Student: The target is a chitin-binding type-3 domain-containing protein from Gammaproteobacteria, possibly just one domain of it: MSDILNAELAALLDKRALVGISYYDINGDTLQQRMLAGTVVRVTANDGITLRQSDEQEFTIPSSTAPWFIAPAGNYKTGDGEAVNNPDYLVTWDVHRCQDMDKPEGEHQWWEWVANTTPPSVG

The starting design is a 68-residue minibinder: SRLVLRLEPEERNGVLYNRLTGLVRDKRGRIRPEIVWARADQGQAPALLDSFLEIARLLGYEPYEEPQ

What does the site look like?

Tutor: Every structure and outcome here is computed, and none is measured. The binder's third strand pairs with the target's backbone at W111 and W113. The binder's helix covers the target's aromatic Y23, W111 and W113 and reaches its polar R34, D47 and T60. Each variant is made from the best design so far, the incumbent, and compared with it.

Student: Tell me if swapping I to L at position 35, L to V at position 48 and L to Y at position 58 compromises binding.

Tutor: Yes, predicted binding is compromised. Originally, the binder's strand residue I35 rests on target W110 and pairs with target W111. In its helix, L48 grazes target W113 and L58 meets target Y23 and Q32. The variant has no reliable pose, and no single swap can be blamed.

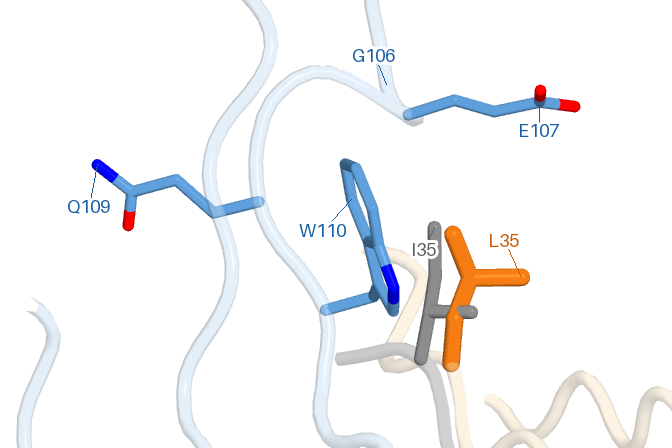
I to L at position 35 near target G106, E107, Q109 and W110, with the old side chain gray, the new one orange and target residues blue. These views use one predicted model apiece and draw its polar contacts as dashes; the text follows the consensus of the predictions, so the two can differ.

Student: I only have budget for variants that improve binding. Does Q to G at position 44 qualify?

Tutor: It doesn't; predicted binding is flat. This loop glutamine only brushes target A45, N46, P62 and S63. Glycine makes a backbone hydrogen bond with target N46, and binder E34 gains a salt bridge to target R97, but extra contacts need not add up to an advantage.

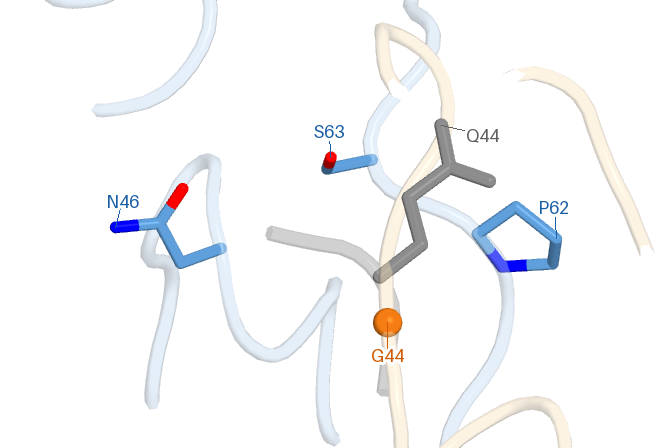
Q to G at position 44, with target N46, P62 and S63.

Student: Does L to I at position 58 outperform the incumbent?

Tutor: No, they are predicted to perform alike. Both side chains lie against target Y23 and Q32, suggesting that this helix position accepts either branching pattern in a hydrophobic residue of this size.

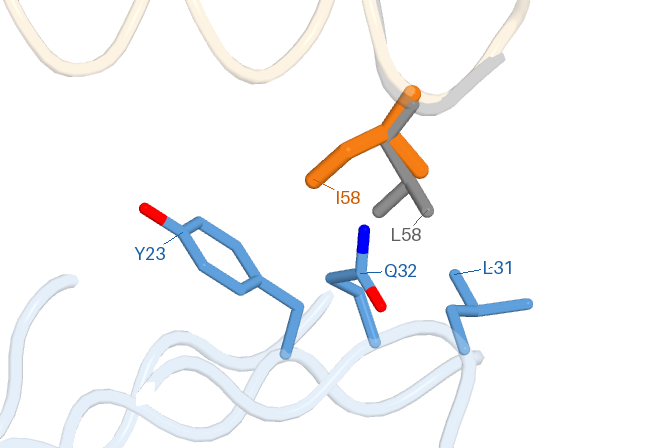
L to I at position 58, with target Y23, L31 and Q32.

Student: Does W to Y at position 37 compromise binding?

Tutor: No, modelled binding is intact, though no better. Tyrosine still covers target W110 and E112, and the strand stays paired with target W111 and W113. A smaller aromatic ring seems sufficient.

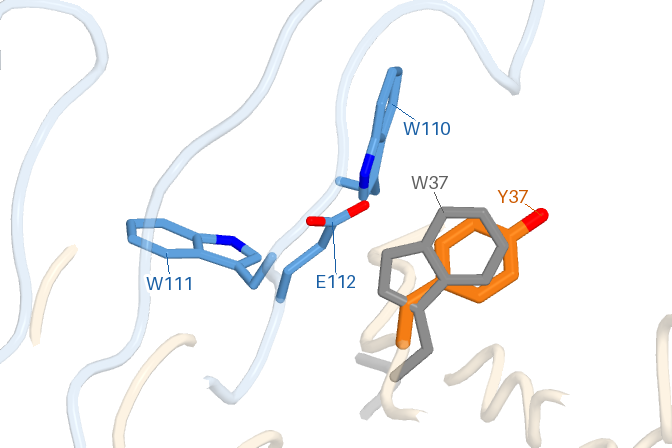
W to Y at position 37, with target W110, W111 and E112.

Student: Does A to L at position 38 qualify as an improvement?

Tutor: It doesn't; computed binding is about level. This strand alanine hardly reaches target W113, whereas leucine settles against both that ring and target P62. There appears to be room for bulk, but little reward.

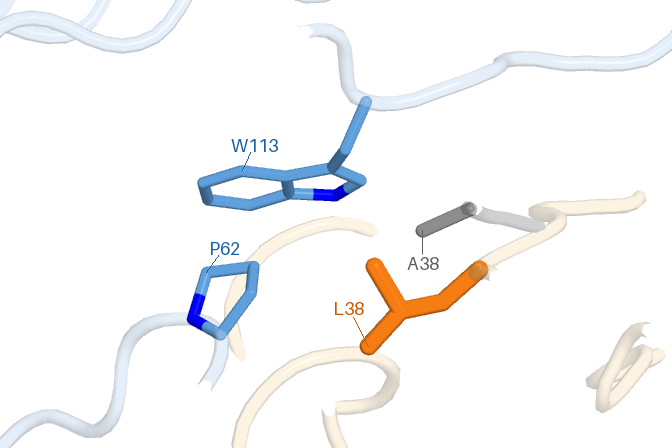
A to L at position 38, with target P62 and W113.

Student: Does Y to Q at position 17 beat the incumbent?

Tutor: No, it is predicted to underperform. The tyrosine, on the binder's second strand, hydrogen-bonds to target E112. Glutamine can also donate a hydrogen bond but may be too short, though without a dependable pose that remains a guess.

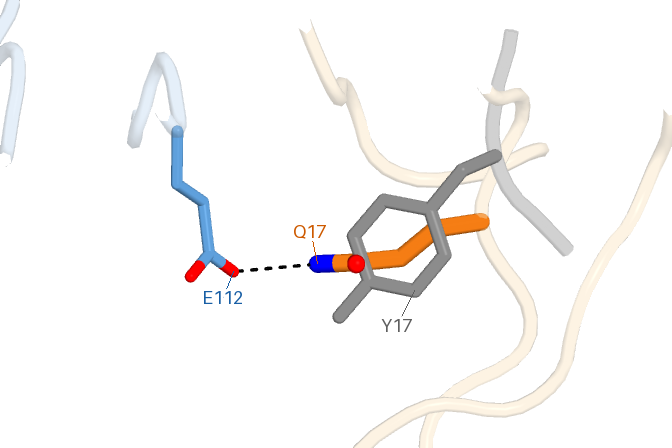
Y to Q at position 17, with target E112.

Student: Tell me if R to I at position 12 with P to Y at position 33 compromises binding.

Tutor: Yes, binding is expected to weaken. Binder R12, on the first strand, lies against target W110, while binder P33, on the third, skims target G106 and E107. The variant cannot be placed confidently, and the two effects cannot be separated.

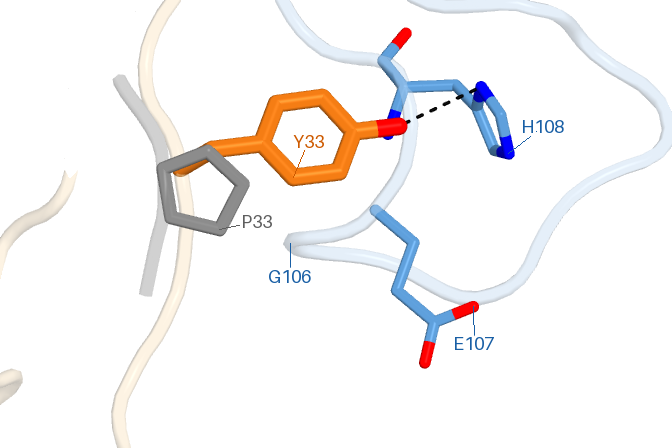
P to Y at position 33, with target G106, E107 and H108.

Student: Does D to M at position 41 with Q to A at position 42 earn a place in my budget?

Tutor: It doesn't; predicted binding goes down. Both original loop residues make only glancing contact with target S63, and the variant has no trustworthy pose, so the contacts leave this loss unexplained.

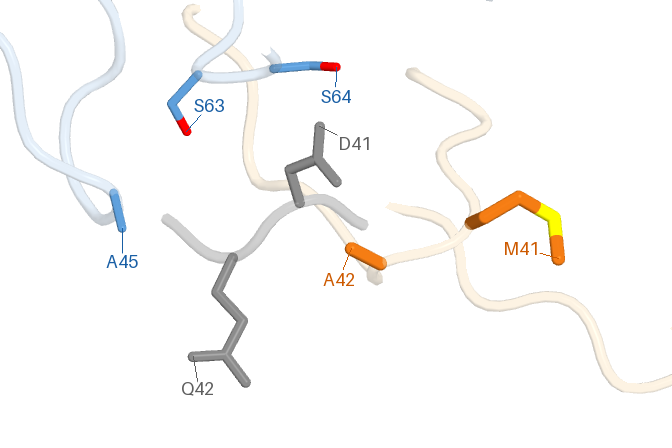
D to M at position 41 and Q to A at position 42, overlaid on the earlier design's pose, with target A45, S63 and S64.

Student: Take R to H at position 19, D to S at position 41 and D to Q at position 50. Does that variant outperform the incumbent?

Tutor: No, it underperforms in the predictions, and its placement is uncertain. Binder R19, on the second strand, and D41 scarcely meet target E107 and S63, respectively. The binder's helix residue D50 hydrogen-bonds to both the backbone and side chain of target T60. Disturbing those bonds is a plausible cause, but that swap is not isolated.

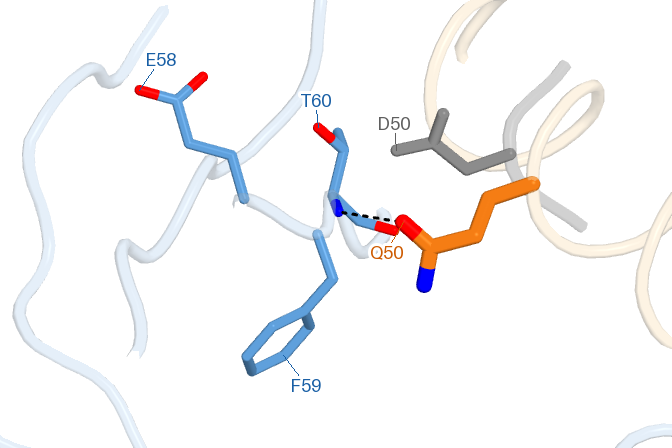
D to Q at position 50, with target E58, F59 and T60.

Student: Is binding compromised by L to A at position 48?

Tutor: Yes, it is predicted to suffer, and no clear pose emerges. The leucine only grazes target W113, so it may instead support the binder's own fold. That would also fit the earlier variant containing the smaller valine here.

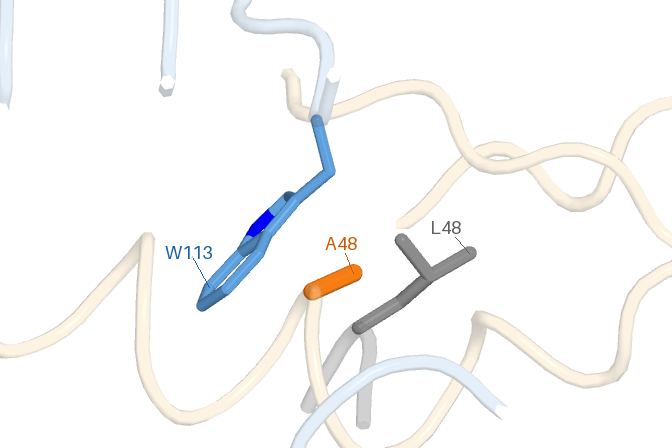
L to A at position 48, with target W113.

Student: Does W to R at position 37 with Q to G at position 44 qualify?

Tutor: It qualifies; predicted binding goes up, and both swaps enter the incumbent. Arginine preserves the strand pairing and the contact with target W110, and adds a salt bridge to target E112, despite the target's positive K103 nearby. Glycine again bonds to the backbone of target N46. Since glycine alone makes little difference, arginine probably drives the gain, at least in its company. Its long side chain can lie along a ring while offering a charge that tryptophan and tyrosine lack.

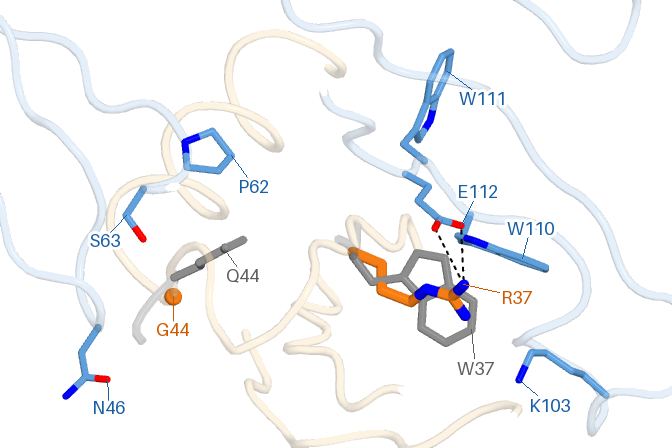
W to R at position 37 and Q to G at position 44, with target N46, K103, W110, W111 and E112.

Student: Does D to I at position 41 outperform this incumbent?

Tutor: No, it is computed to underperform. Aspartate just brushes target A45 and S63. The variant gains a backbone hydrogen bond to target S63, but binder P33 leaves target G106 and binder E34 loses its salt bridge to target R97. The cost may therefore arise away from the loop.

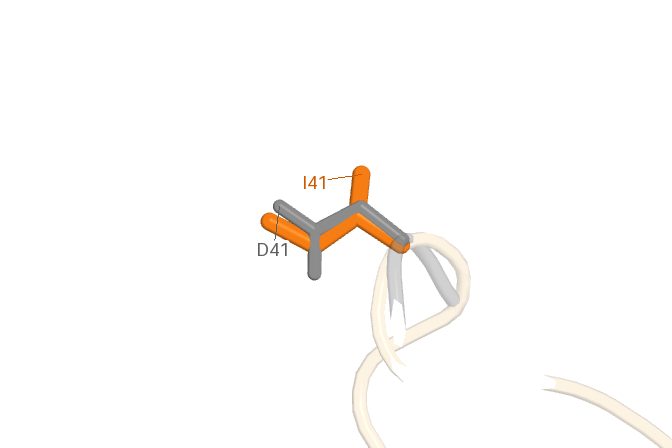
D to I at position 41, with no target residue close enough to draw.

Student: Tell me if P to A at position 33, E to R at position 34 and A to L at position 45 compromise binding.

Tutor: Yes, predicted binding falls sharply, with no credible pose. Binder P33 rests on target G106, and binder A45, in the helix, has no steady partner. The binder's strand residue E34 touches and hydrogen-bonds to target W111 and pairs with target R97. An arginine there could repel R97, although the other swaps may contribute.

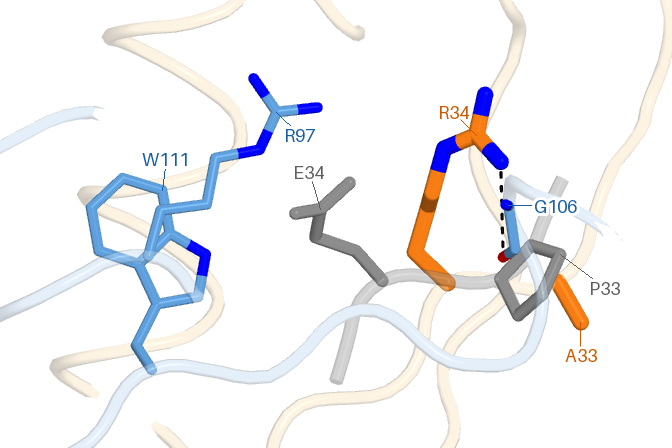
E to R at position 34 and P to A at position 33, with target R97, G106 and W111.

Student: Is I to M at position 55 worth my budget?

Tutor: It isn't; modelled binding goes down. Either helix residue contacts target Y23 and W111, but with methionine, binder E10 and R19 lose their salt bridges to target K103 and E107. Perhaps the stiffer, branched isoleucine seats the helix better on those rings.

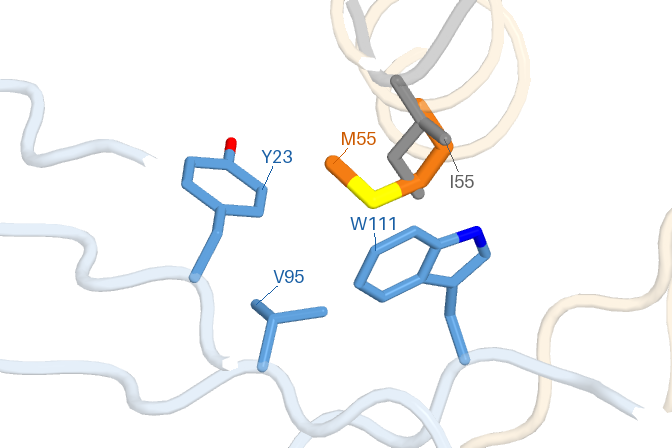
I to M at position 55, with target Y23, V95 and W111.

Student: Does G to N at position 43 outperform the incumbent?

Tutor: No, it is expected to underperform. This loop glycine makes a backbone hydrogen bond with target A45. Asparagine leans on target P62 instead, and binder Q42 loses its bond to target S63. The loop may need a shape that glycine adopts more easily.

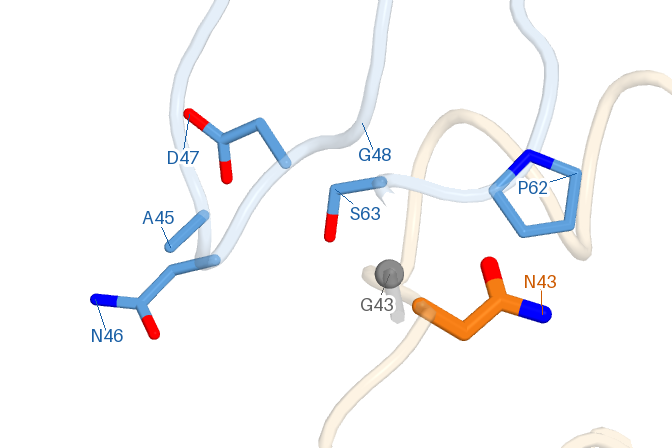
G to N at position 43, with target A45, N46, D47, G48, P62 and S63.

Student: Do D to P at position 41, P to A at position 46 and S to N at position 51 compromise binding?

Tutor: They don't; they greatly strengthen predicted binding, and all three are carried forward. Binder position 41 still only skims the target. Binder A46 keeps proline's contacts with target D47 and T60 and adds backbone hydrogen bonds to D47, while binder A45 and A47 bond to the backbone of target N46 and D47. Unlike proline, alanine has a backbone NH, which may help the start of the helix engage this stretch.

Binder N51 gives up serine's hydrogen bond to target W113 but lies against both that ring and target V95. Binder D50 also gains a salt bridge to target R34, while binder E10 and E34 lose theirs. The credit belongs to the swaps as a group.

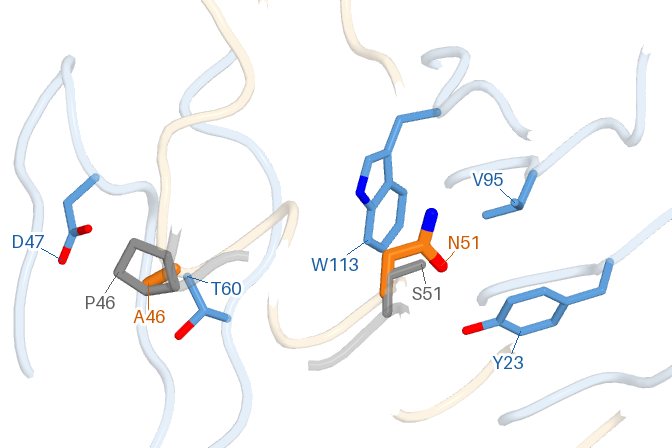
P to A at position 46 and S to N at position 51, with target Y23, D47, T60, V95 and W113.

Student: Does P to D at position 41 with N to S at position 51 qualify?

Tutor: It doesn't; computed binding goes down. Serine recovers its hydrogen bond to target W113 but loses target V95, and aspartate finds no stable contact. Binder A38 also slips off target W113. Since binder A46 remains, at least one of its companions, P41 or N51, appears to help.

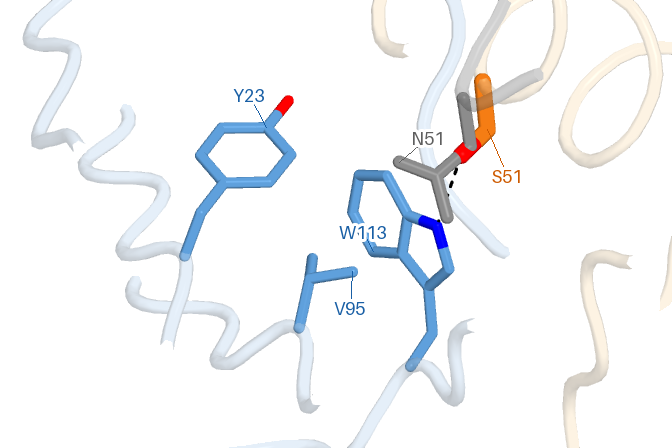
N to S at position 51, with target Y23, V95 and W113.

Student: Does G to L at position 44 beat the incumbent?

Tutor: No, it is predicted to underperform badly, with no reliable pose. Glycine sits lightly against the target stretch from A45 to G48. Glutamine does about as well as glycine in the starting design, so the difficulty may be leucine's branched shape, or less room in the loop as it now sits.

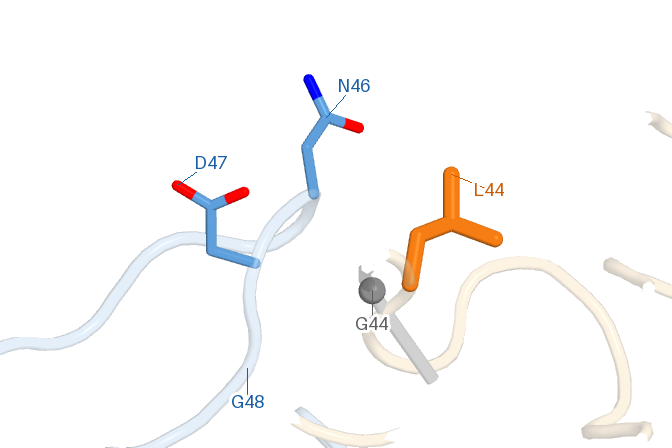
G to L at position 44, with target N46, D47 and G48.

Student: Tell me if R to E at position 12 compromises binding.

Tutor: It doesn't; it strengthens predicted binding and joins the incumbent. The local contacts don't explain why: arginine forms a salt bridge with target D100 and touches target W110, whereas glutamate loses both and puts a like charge near D100. Elsewhere, binder E34 and R37 regain salt bridges to target R97 and E112, though binder D50 loses its bridge to target R34. The benefit may be indirect.

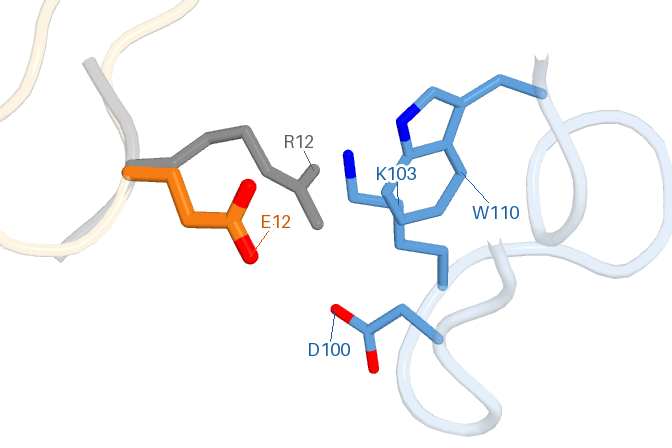
R to E at position 12, with target D100, K103 and W110.

Student: Which design is best overall?

Tutor: That last variant, which has a confidently modelled interface and is predicted to bind far better than the start. It carries the new residues E12, R37, P41, G44, A46 and N51: SRLVLRLEPEEENGVLYNRLTGLVRDKRGRIRPEIVRARAPQGGAAALLDNFLEIARLLGYEPYEEPQ

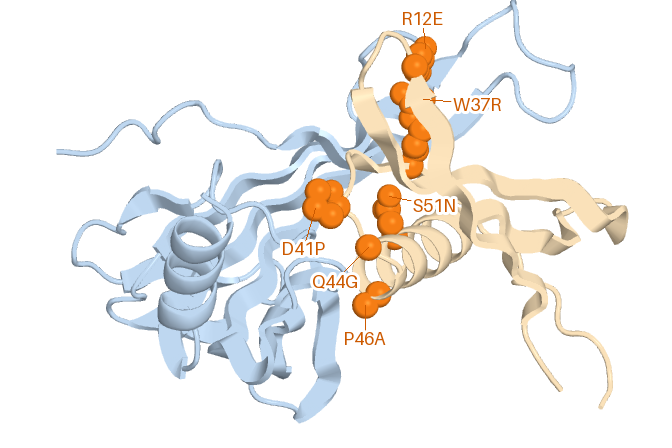
The whole final complex, with the target pale blue, the binder pale orange and side chains that differ from the start as orange spheres.

Student: What does this target want from a binder?

Tutor: The predictions favor a strand whose positions 35 and 37 pair with the backbone of target W111 and W113. Along it, they favor complementary charges: glutamate at 34 for target R97 and arginine at 37 for target E112.

On the binder's helix, hydrophobic I55, L58 and L59 cover the patch around target Y23 and W111, while acidic D50 and E54 meet target T60 and R34. Binder P41, A46 and N51 are favored together, with the start of the helix hydrogen-bonded to target D47. Glutamate is preferred over arginine at binder position 12, for unclear reasons.

Within the binder, the predictions argue against asparagine at 43 or leucine at 44 in place of glycine, and against glutamine at 17, isoleucine at 41, methionine at 55 and shrinking L48. Reversing the charge at 34 is suspect too, though that swap never appears alone.